Tuning a minibinder against a GNAT family acyltransferase

The target is a predicted N-acyltransferase of the GNAT family from Bacteroidota, possibly one domain of a larger protein. The site consists of a strand near its N-terminus, the loop that follows, and one face of a neighbouring helix.

Target sequence: MTSFCLKFIHLKSPYYKEAVAVRESLFFQNMDNSLDLINDEFELNGVHLVCLKENEVVGTGRLNIKNQTGVISQMAIKSANQKQGVGSKILMELVKYSKEKELVKIKLSARETALKFYEKHGFVVIGDLFPSKKTSIIHQQMELKIE

Starting minibinder, 69 residues: QETISEETFKELLKKTEKRIKEGSDYPPQAIEILRALRNPGEGRAFLDKDGDVIVIYNEEQAEEVLKQL

Co-folded model of the target and the binder:
């Protein structure tokens, strides 16, 4: 049985560069062409989670904590591994970590195409659509209250 | 939702705590994450050979990690 493995990785992990490569691959595919989009001010202090299949990074996500609010960003799943539950595994584990850290809510900015995915996991839309400052792609802020 | 046997869990925990005691070089973020995810009796997170925190869901994954440690 092929299985997925989740790891919280540090910046010197052997998997970190591979996780960045997954994010870069998807930004290029979506015309998000800047390394500045990846190495932003939140990268150093971020909680980085990867999903592995056969020792290969197939997906990644990042959580930052400010006050009692979590911010999930940099969600990226290799195209070949989409619709295999990788995104759900990453998201659910970041939510679990957020609960263990006693956060009161998690926020994220979702592309329109990902709204149903986050809604499936209990996130609700807040506010109006807006263009991303980094990419100008239209986004929707979403929130999960941790009760 | 799958479980890890108590024997395998205790062995993983023992190896993780030994590595923490022996290594001052582990990233502080990894130790903080490990502690947050290891409630007594419920933890499924362990320190791997690279200093990352692996989340283990079942016995097969646990045995594979033990071979690496």
């Amino acid at each position: 049985m092929t299985s997925f493995c989740l790891k919280f990785i540090h910046l010197k992990s052997p998997y970190y560069k591979e996780a960045v490569a997954v994010r870069e691959s998807l930004f290029f595919q979506n015309m998000d062409n800047s390394l500045d989009l990846i190495n932003d001010e939140f990268e150093l202090n971020g909680v980085h989670l990867v999903c592995l299949k056969e020792n290969e990074v197939v997906g990644t996500g990042r959580l930052n904590i400010k006050n009692q609010t979590g911010v999930i960003s940099q969600m990226a799943i290799k195209s070949a591994n989409q619709k295999q539950g990788v995104g759900s595994k990453i998201l659910m584990e970041l939510v679990k970590y957020s609960k263990e850290k006693e956060l009161v809510k998690i926020k994220l900015s979702a592309r329109e195409t990902a709204l149903k995915f986050y809604e499936k996991h209990g996130f609700v839309v807040i506010g109006d659509l807006f263009p991303s400052k980094k990419t100008s792609i239209i986004h929707q802020q979403m929130e999960l209250k941790i009760e | 939702q799958e479980t890890i046997s108590e024997e395998t869990f205790k062995e993983l925990l023992k190896k993780t705590e030994k590595r923490i005691k022996e290594g001052s070089d582990y990233p502080p973020q990894a130790i903080e994450i490990l502690r947050a995810l290891r409630n007594p009796g419920e933890g499924r997170a362990f320190l791997d050979k690279d200093g990352d925190v692996i989340v283990i869901y079942n016995e097969e994954q646990a045995e594979e990690v033990l071979k690496q440690l």

In the starting model, the binder's second strand pairs with the target strand, with backbone hydrogen bonds from binder Val53 and Val55 to target Phe8 and Leu6. Binder Asp48, Asp50 and Asp52 meet the target between Lys7 and Pro14, while the binder's second helix lies across target Phe8, Tyr97 and Lys101.

All structures and effects described here come from computation, with no experimental measurement behind them. Each round applies its mutations to the best design so far.

Q: In round 1, what do L37I, G51A and D52N do?

A: The variant ranks far below the starting design and is dropped. Binder Leu37 originally rests on target Phe8 and Tyr97, Gly51 grazes target His10, and Asp52 hydrogen bonds to target His10 and Ser13. The mutant cannot be placed reliably on the target, so its contacts are unknown and no single mutation can be blamed.

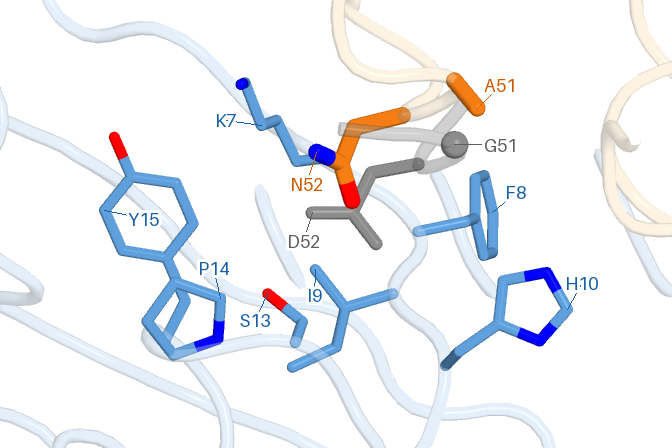
D52N and G51A near target Ile9, His10 and Ser13, with old side chains in gray, new ones in orange and target residues in blue. Here and below, any dashes link polar atoms that lie close in one sampled model; the discussion ignores those that don't recur across predictions.

Q: Round 2 tries F9Y in the binder's first helix. What follows?

A: The design is predicted to bind more tightly, and F9Y is carried forward. The mutation adds a hydroxyl to the ring, but neither residue makes lasting contact with the target, so the contacts do not explain the gain.

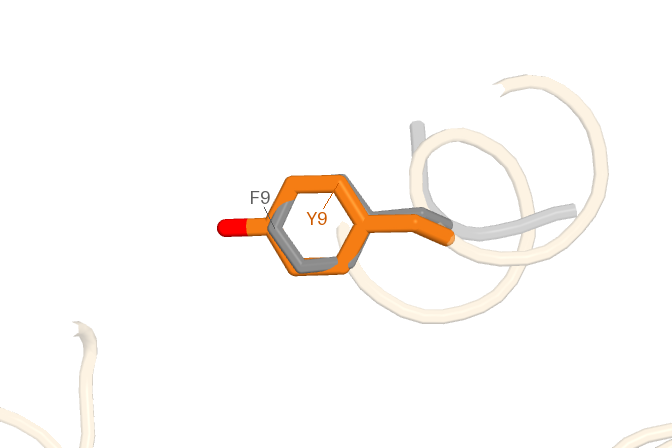
F9Y, with no target residue near enough to be drawn.

Q: How do P27L, A36V and V55I fare in round 3?

A: The modelled interaction gets stronger, and all three join the best design so far. On the second strand, binder Ile55 keeps valine's backbone bond and its contacts with target Phe8 and Glu93, and now also packs against target Leu6. In the second helix, Val36 reaches beyond target Tyr97 to Glu100 and Lys101. Leu27 gives up proline's contact with target His10, while binder Tyr26 settles against His10 and Lys12. Fuller packing may explain the gain, though the mutations cannot be judged separately.

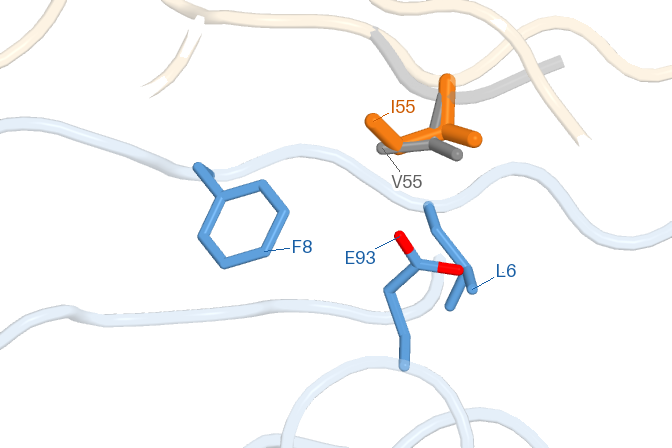
V55I beside target Leu6, Phe8 and Glu93.

Q: What is the effect of D50N in round 4?

A: The ranking is essentially unchanged, and Asp50 stays. In this binder loop, asparagine makes the same backbone hydrogen bond to target His10 and the same contact with target Pro14. Neither needs a negative charge, which probably explains the tolerance.

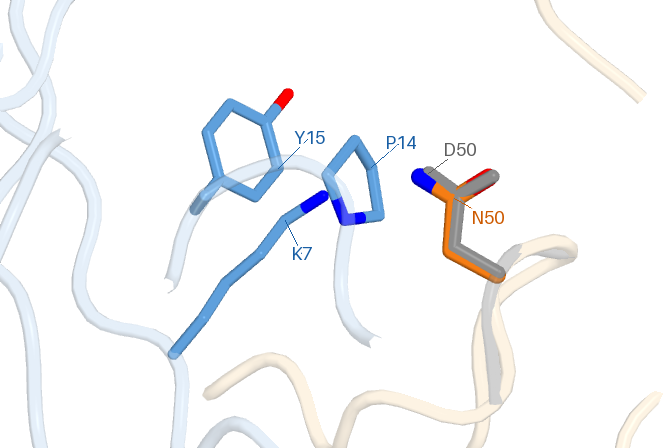
D50N near target Lys7, Pro14 and Tyr15.

Q: Round 5 combines Q29K, L37A and I54T. What happens?

A: This set is expected to reduce affinity and is not kept. Binder Lys29 preserves glutamine's hydrogen bond to the backbone of target Gly46. Ala37, however, loses leucine's packing against target Phe8 and Tyr97 and only brushes Lys96 and Glu100. Thr54 trades packing on target Cys5 and Lys7 for a hydrogen bond to Lys7, and a binder loop loses its backbone bonds to target Lys96. Reduced nonpolar contact at either 37 or 54 is a plausible cause.

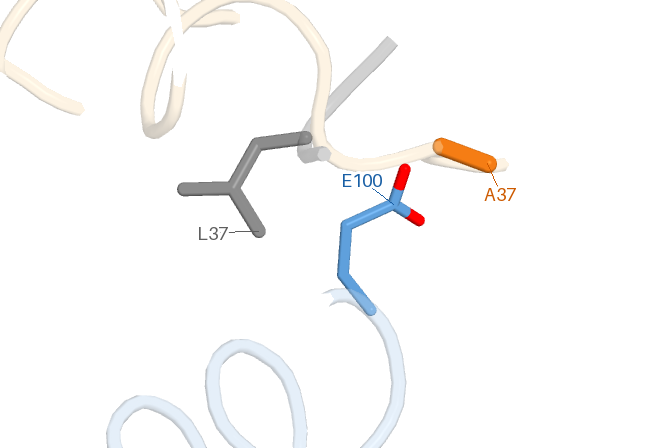
L37A near target Glu100, with the old binder laid onto the new pose.

Q: What does I54M, on the binder's second strand, do in round 6?

A: It ranks lower, so isoleucine stays. Methionine still lies against target Cys5 and Lys7, but binder Leu37 and Asn39 lose touch with target Glu100. Isoleucine branches at its beta carbon, a shape that suits strands, and the more flexible methionine may seat the binder a little differently.

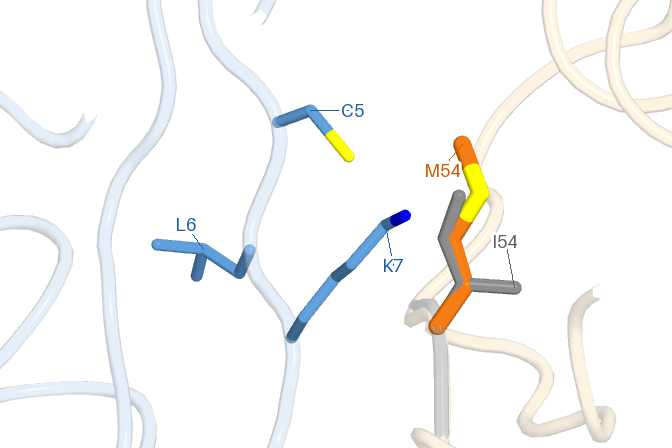
I54M beside target Cys5, Leu6 and Lys7.

Q: Where do D48W, D52V and Y57T take the design in round 7?

A: It is predicted to bind far more weakly, and the set is discarded. In the best design so far, binder Asp48 forms a salt bridge with target Lys7, Asp52 hydrogen bonds to target His10 and Ser13, and Tyr57 to target Glu93. The variant has no trustworthy bound model. Tryptophan and valine cannot reproduce the aspartates' polar bonds, and threonine lacks tyrosine's reach, so any of them could contribute.

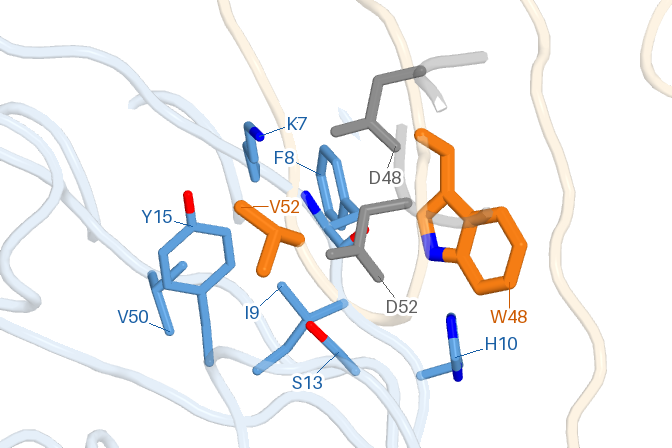
D52V and D48W laid onto the earlier pose, near target Lys7, His10 and Ser13.

Q: And I54F in round 8?

A: The modelled interaction gets weaker, and Ile54 remains. Binder Phe54 touches target Lys7 but no longer Cys5, and binder Leu37 loses its contact with target Glu100. Both side chains are hydrophobic, so shape seems to matter here.

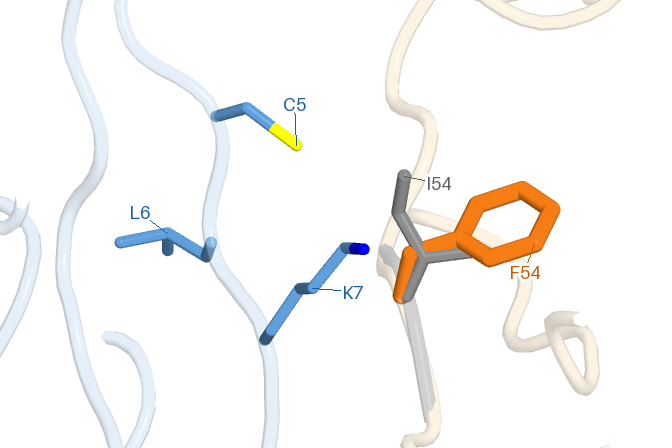
I54F beside target Cys5, Leu6 and Lys7.

Q: Round 9 brings V36E, L37F and D52R. What is the result?

A: The variant ranks much lower and is set aside, with no dependable placement on the target. Binder Val36 and Leu37 normally sit against target Tyr97 and Glu100, and the mutations add charge and bulk there. Arginine also replaces the short, acidic partner of target His10 and Ser13 with a long, positive one. Each is a possible cause.

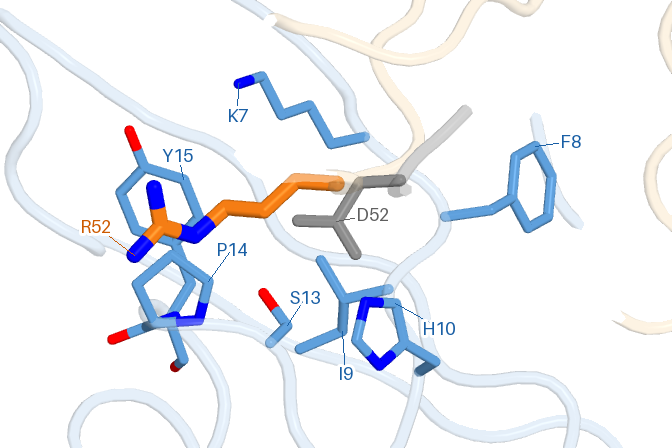
D52R laid onto the earlier pose, near target Ile9, His10 and Ser13.

Q: What does V36E do by itself in round 10?

A: It is expected to reduce affinity, so Val36 is retained. Binder Glu36 still contacts target Tyr97, Glu100 and Lys101, but binder Leu37 comes away from target Glu100, and Tyr57 from target Leu6. Repulsion from Glu100 may outweigh any attraction to Lys101. The drop is smaller than in round 9, suggesting that L37F, D52R or both add to the damage there.

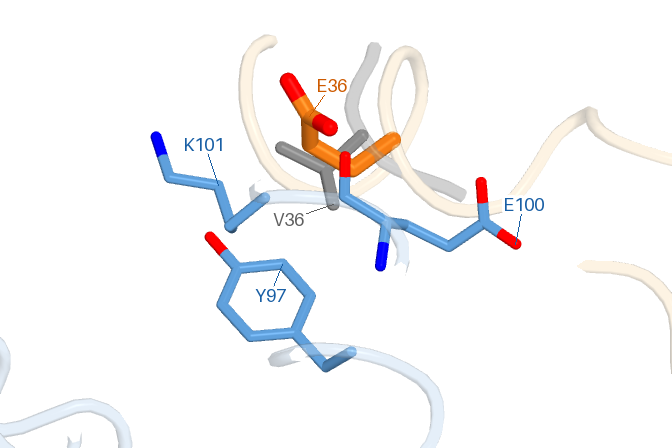
V36E beside target Tyr97, Glu100 and Lys101.

Q: How does round 11, with E42R, D48Q and Y57V, turn out?

A: Predicted binding is far weaker, and nothing is kept. Beforehand, binder Glu42 has a backbone hydrogen bond to target Lys96, Asp48 pairs with target Lys7, and Tyr57 meets target Leu6 and Glu93. No reliable complex emerges afterwards. As in round 7, the charge at 48 and the ring at 57 disappear together, so their roles remain entangled.

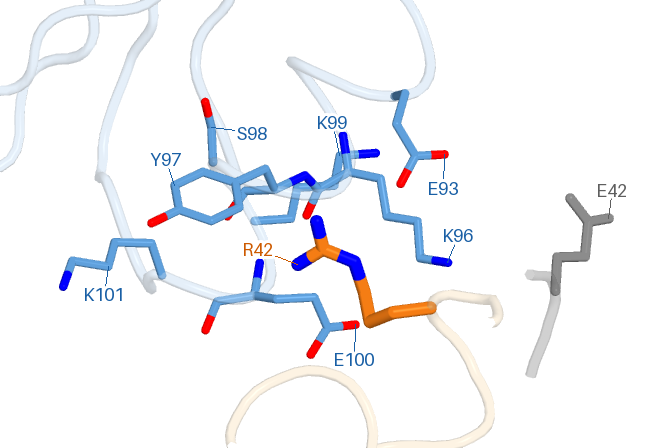
E42R laid onto the earlier pose, near target Lys96, Tyr97 and Glu100.

Q: Round 12 puts D52V, V53Y and I55M on the second strand. What comes of it?

A: The design ranks far lower and is rejected. Binder Val53 and Ile55 supply the backbone pairing with target Phe8 and Leu6, and Asp52 holds the adjoining target loop. The mutant's position is too uncertain to read contacts from, but altered packing along the strand and the loss of aspartate's hydrogen bonds are both reasonable suspects.

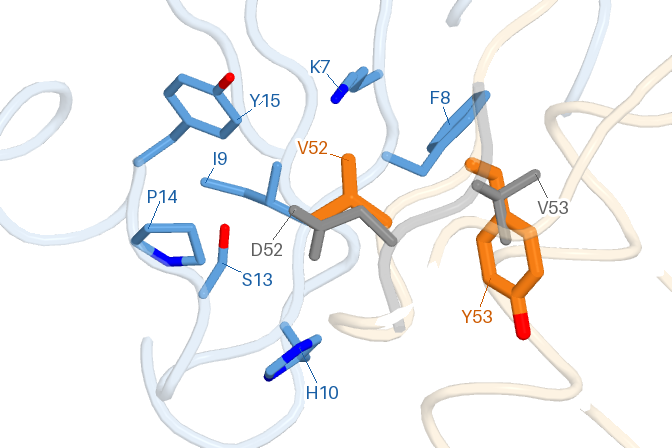
D52V and V53Y laid onto the earlier pose, near target Phe8, His10 and Ser13.

Q: What about V36L, D48R and V53F in round 13?

A: The modelled interaction gets much weaker, and the best design so far stands. Again there is no credible bound arrangement. Arginine at binder position 48 would put a positive charge where aspartate pairs with target Lys7, and the larger residues at 36 and 53 might crowd target Tyr97 and Phe8.

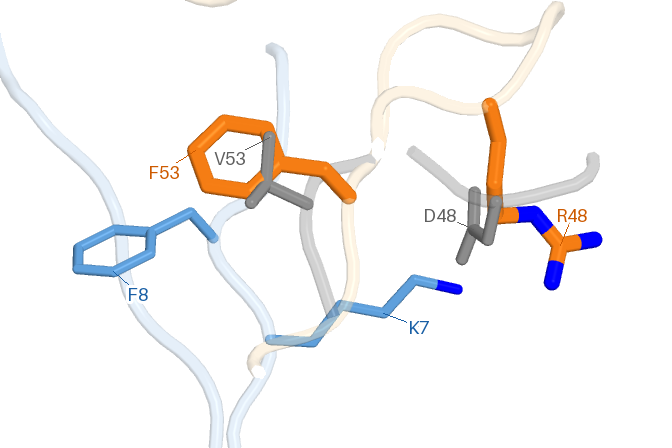
V53F and D48R with target Lys7 and Phe8.

Q: Round 14 tests Y26S, V36A and E42R. How do they compare?

A: The variant ranks about level and is not adopted. Binder Ser26 loses tyrosine's packing on target His10 and Lys12, Ala36 keeps target Tyr97 and Lys101 but not Glu100, and the backbone bonds from positions 42 and 43 to target Lys96 vanish. These contacts appear dispensable, unless the effects offset one another. The tolerance of E42R also points toward D48Q or Y57V as the trouble in round 11.

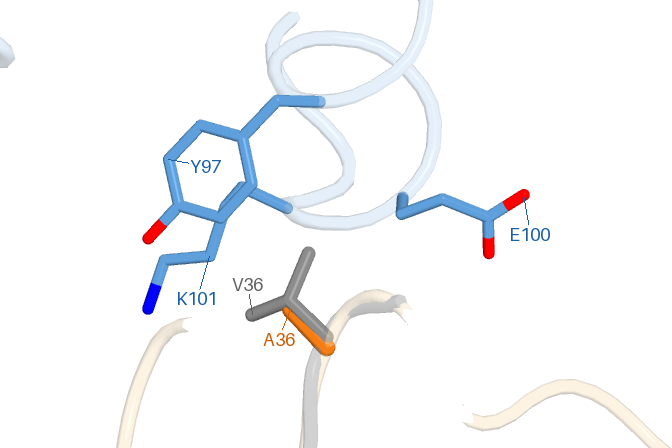
V36A beside target Tyr97, Glu100 and Lys101.

Q: What does G51P do in round 15?

A: It is expected to reduce affinity sharply, and glycine stays. Binder Gly51 hardly meets target His10, yet the proline variant cannot be positioned with confidence. The likely reason lies in the backbone. Glycine allows angles that proline's ring forbids, and this one sits between Asp50 and Asp52, which both bond to target His10.

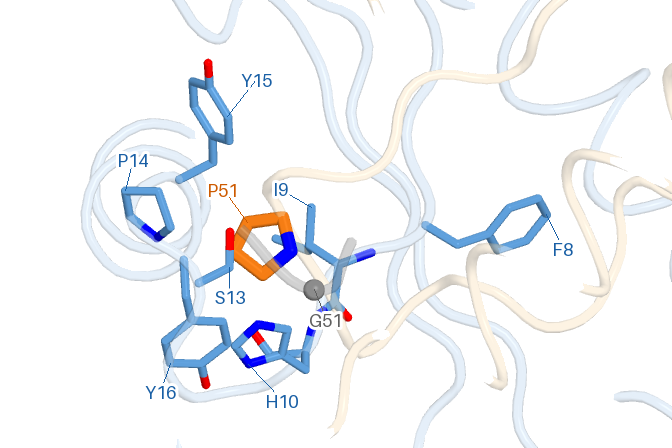
G51P laid onto the earlier pose, near target His10, Ser13 and Pro14.

Q: Round 16 introduces Q29E, V36A and N39K. What is their effect?

A: This design is predicted to bind more tightly and becomes the best design so far. In the loop after the second helix, binder Lys39 turns asparagine's hydrogen bond with target Glu100 into a salt bridge. Glu29 gives up the bond to the backbone of target Gly46 and only skims His10, while Ala36 withdraws from target Glu100. The new charge pair is an appealing explanation, but it is not tested alone.

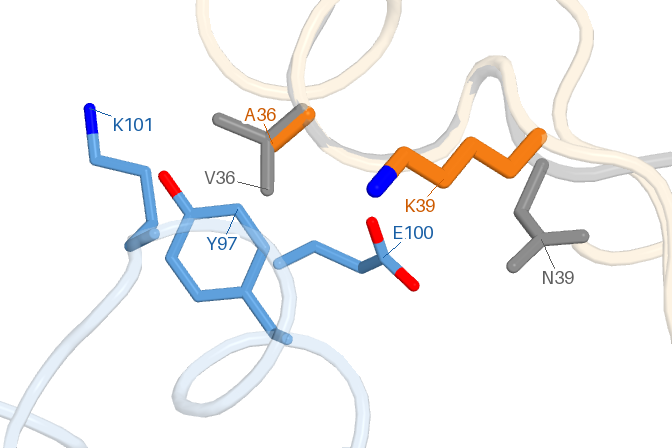
V36A and N39K beside target Tyr97, Glu100 and Lys101.

Q: How does I54V fare in round 17?

A: Predicted binding is about the same, and Ile54 is kept. Valine holds on to target Lys7 but loses Cys5. Elsewhere, binder Leu27 gains contact with target Phe8, Ile9 and His10 as binder Tyr26 lets go. Since phenylalanine also loses Cys5 and ranks lower, a compact, nonpolar, beta-branched shape may matter more than that particular contact.

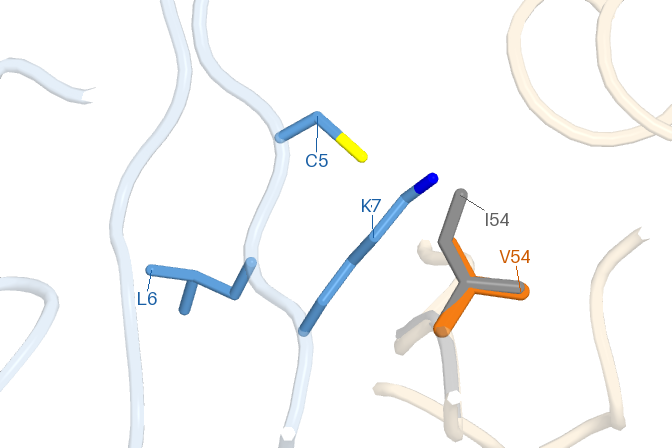
I54V beside target Cys5, Leu6 and Lys7.

Q: What happens with E29Q, A36V and N58S in round 18?

A: The variant ranks lower and is dropped. Binder Gln29 regains its bond to target Gly46, and Val36 its contact with target Glu100. Position 58 has no steady target contact either way, but binder Gln61 loses a hydrogen bond to the backbone of target Phe4, and Leu37 leaves target Lys96. Restoring contacts need not help, and the responsible mutation is unclear.

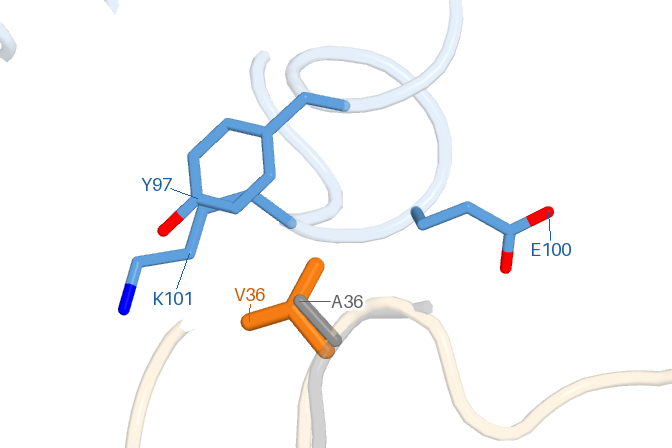
A36V beside target Tyr97, Glu100 and Lys101.

Q: Round 19 combines D50N, I54V and Y57Q. Where does that lead?

A: The modelled interaction gets weaker, so none is carried forward. Binder Gln57 loses tyrosine's hydrogen bond to target Glu93 and merely grazes Phe4, while Val54 loses target Cys5. D50N and I54V are each neutral in earlier rounds, which casts suspicion on Y57Q. However, binder Asp50 now has a salt bridge to target Lys7 that asparagine cannot keep, so D50N may cost more than before.

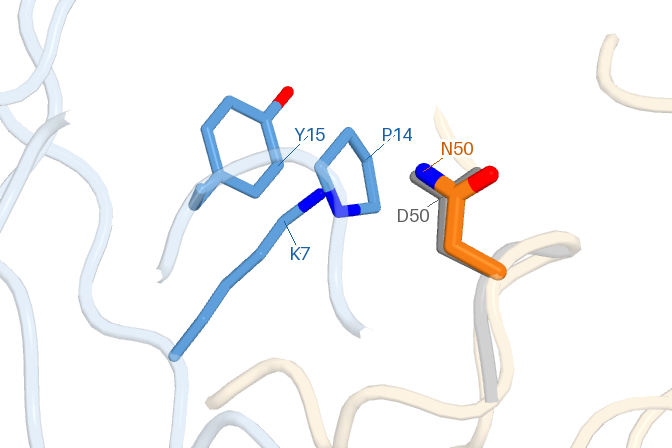
D50N near target Lys7, Pro14 and Tyr15.

The best design overall comes from round 16. It carries F9Y, P27L, Q29E, N39K and V55I, with position 36 back at its original alanine. It ranks far above the start, and its interface is predicted with confidence.

Final sequence: QETISEETYKELLKKTEKRIKEGSDYLPEAIEILRALRKPGEGRAFLDKDGDVIIIYNEEQAEEVLKQL

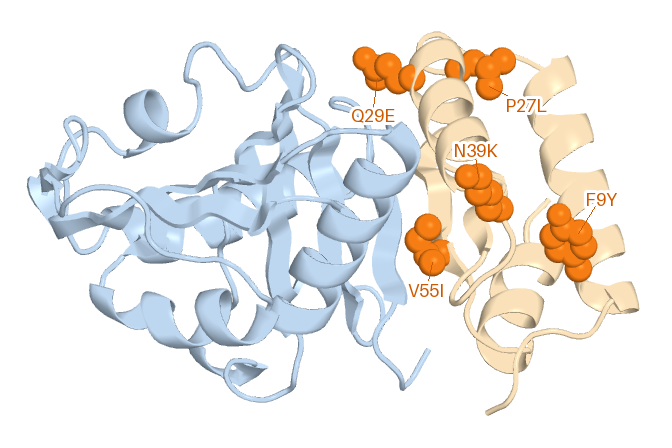
The whole final complex, with the target in pale blue, the binder in pale orange and side chains that differ from the start as orange spheres.

For this target, the predictions favor a binder strand that pairs with target Leu6 and Phe8 and carries beta-branched, nonpolar residues: valine at 53, isoleucine or valine at 54, and isoleucine at 55. Leading into it, they favor Asp48 facing target Lys7, glycine at 51, and Asp52 bonding to target His10 and Ser13. Beyond it, binder Tyr57 reaches target Glu93. The evidence for positions 48, 52, 53, 55 and 57 comes only from combined mutations.

Against the target helix, the favored design has hydrophobic Ile33 and Leu37 covering target Phe8 and Tyr97, a small nonpolar residue at 36, and complementary charges, with binder Glu32 facing target Lys101 and Lys39 facing target Glu100. The clearest things to avoid are proline at 51, methionine or phenylalanine at 54, and glutamate at 36. Replacing Asp48 or Asp52 also looks risky, since every variant that does so is predicted to bind far more weakly.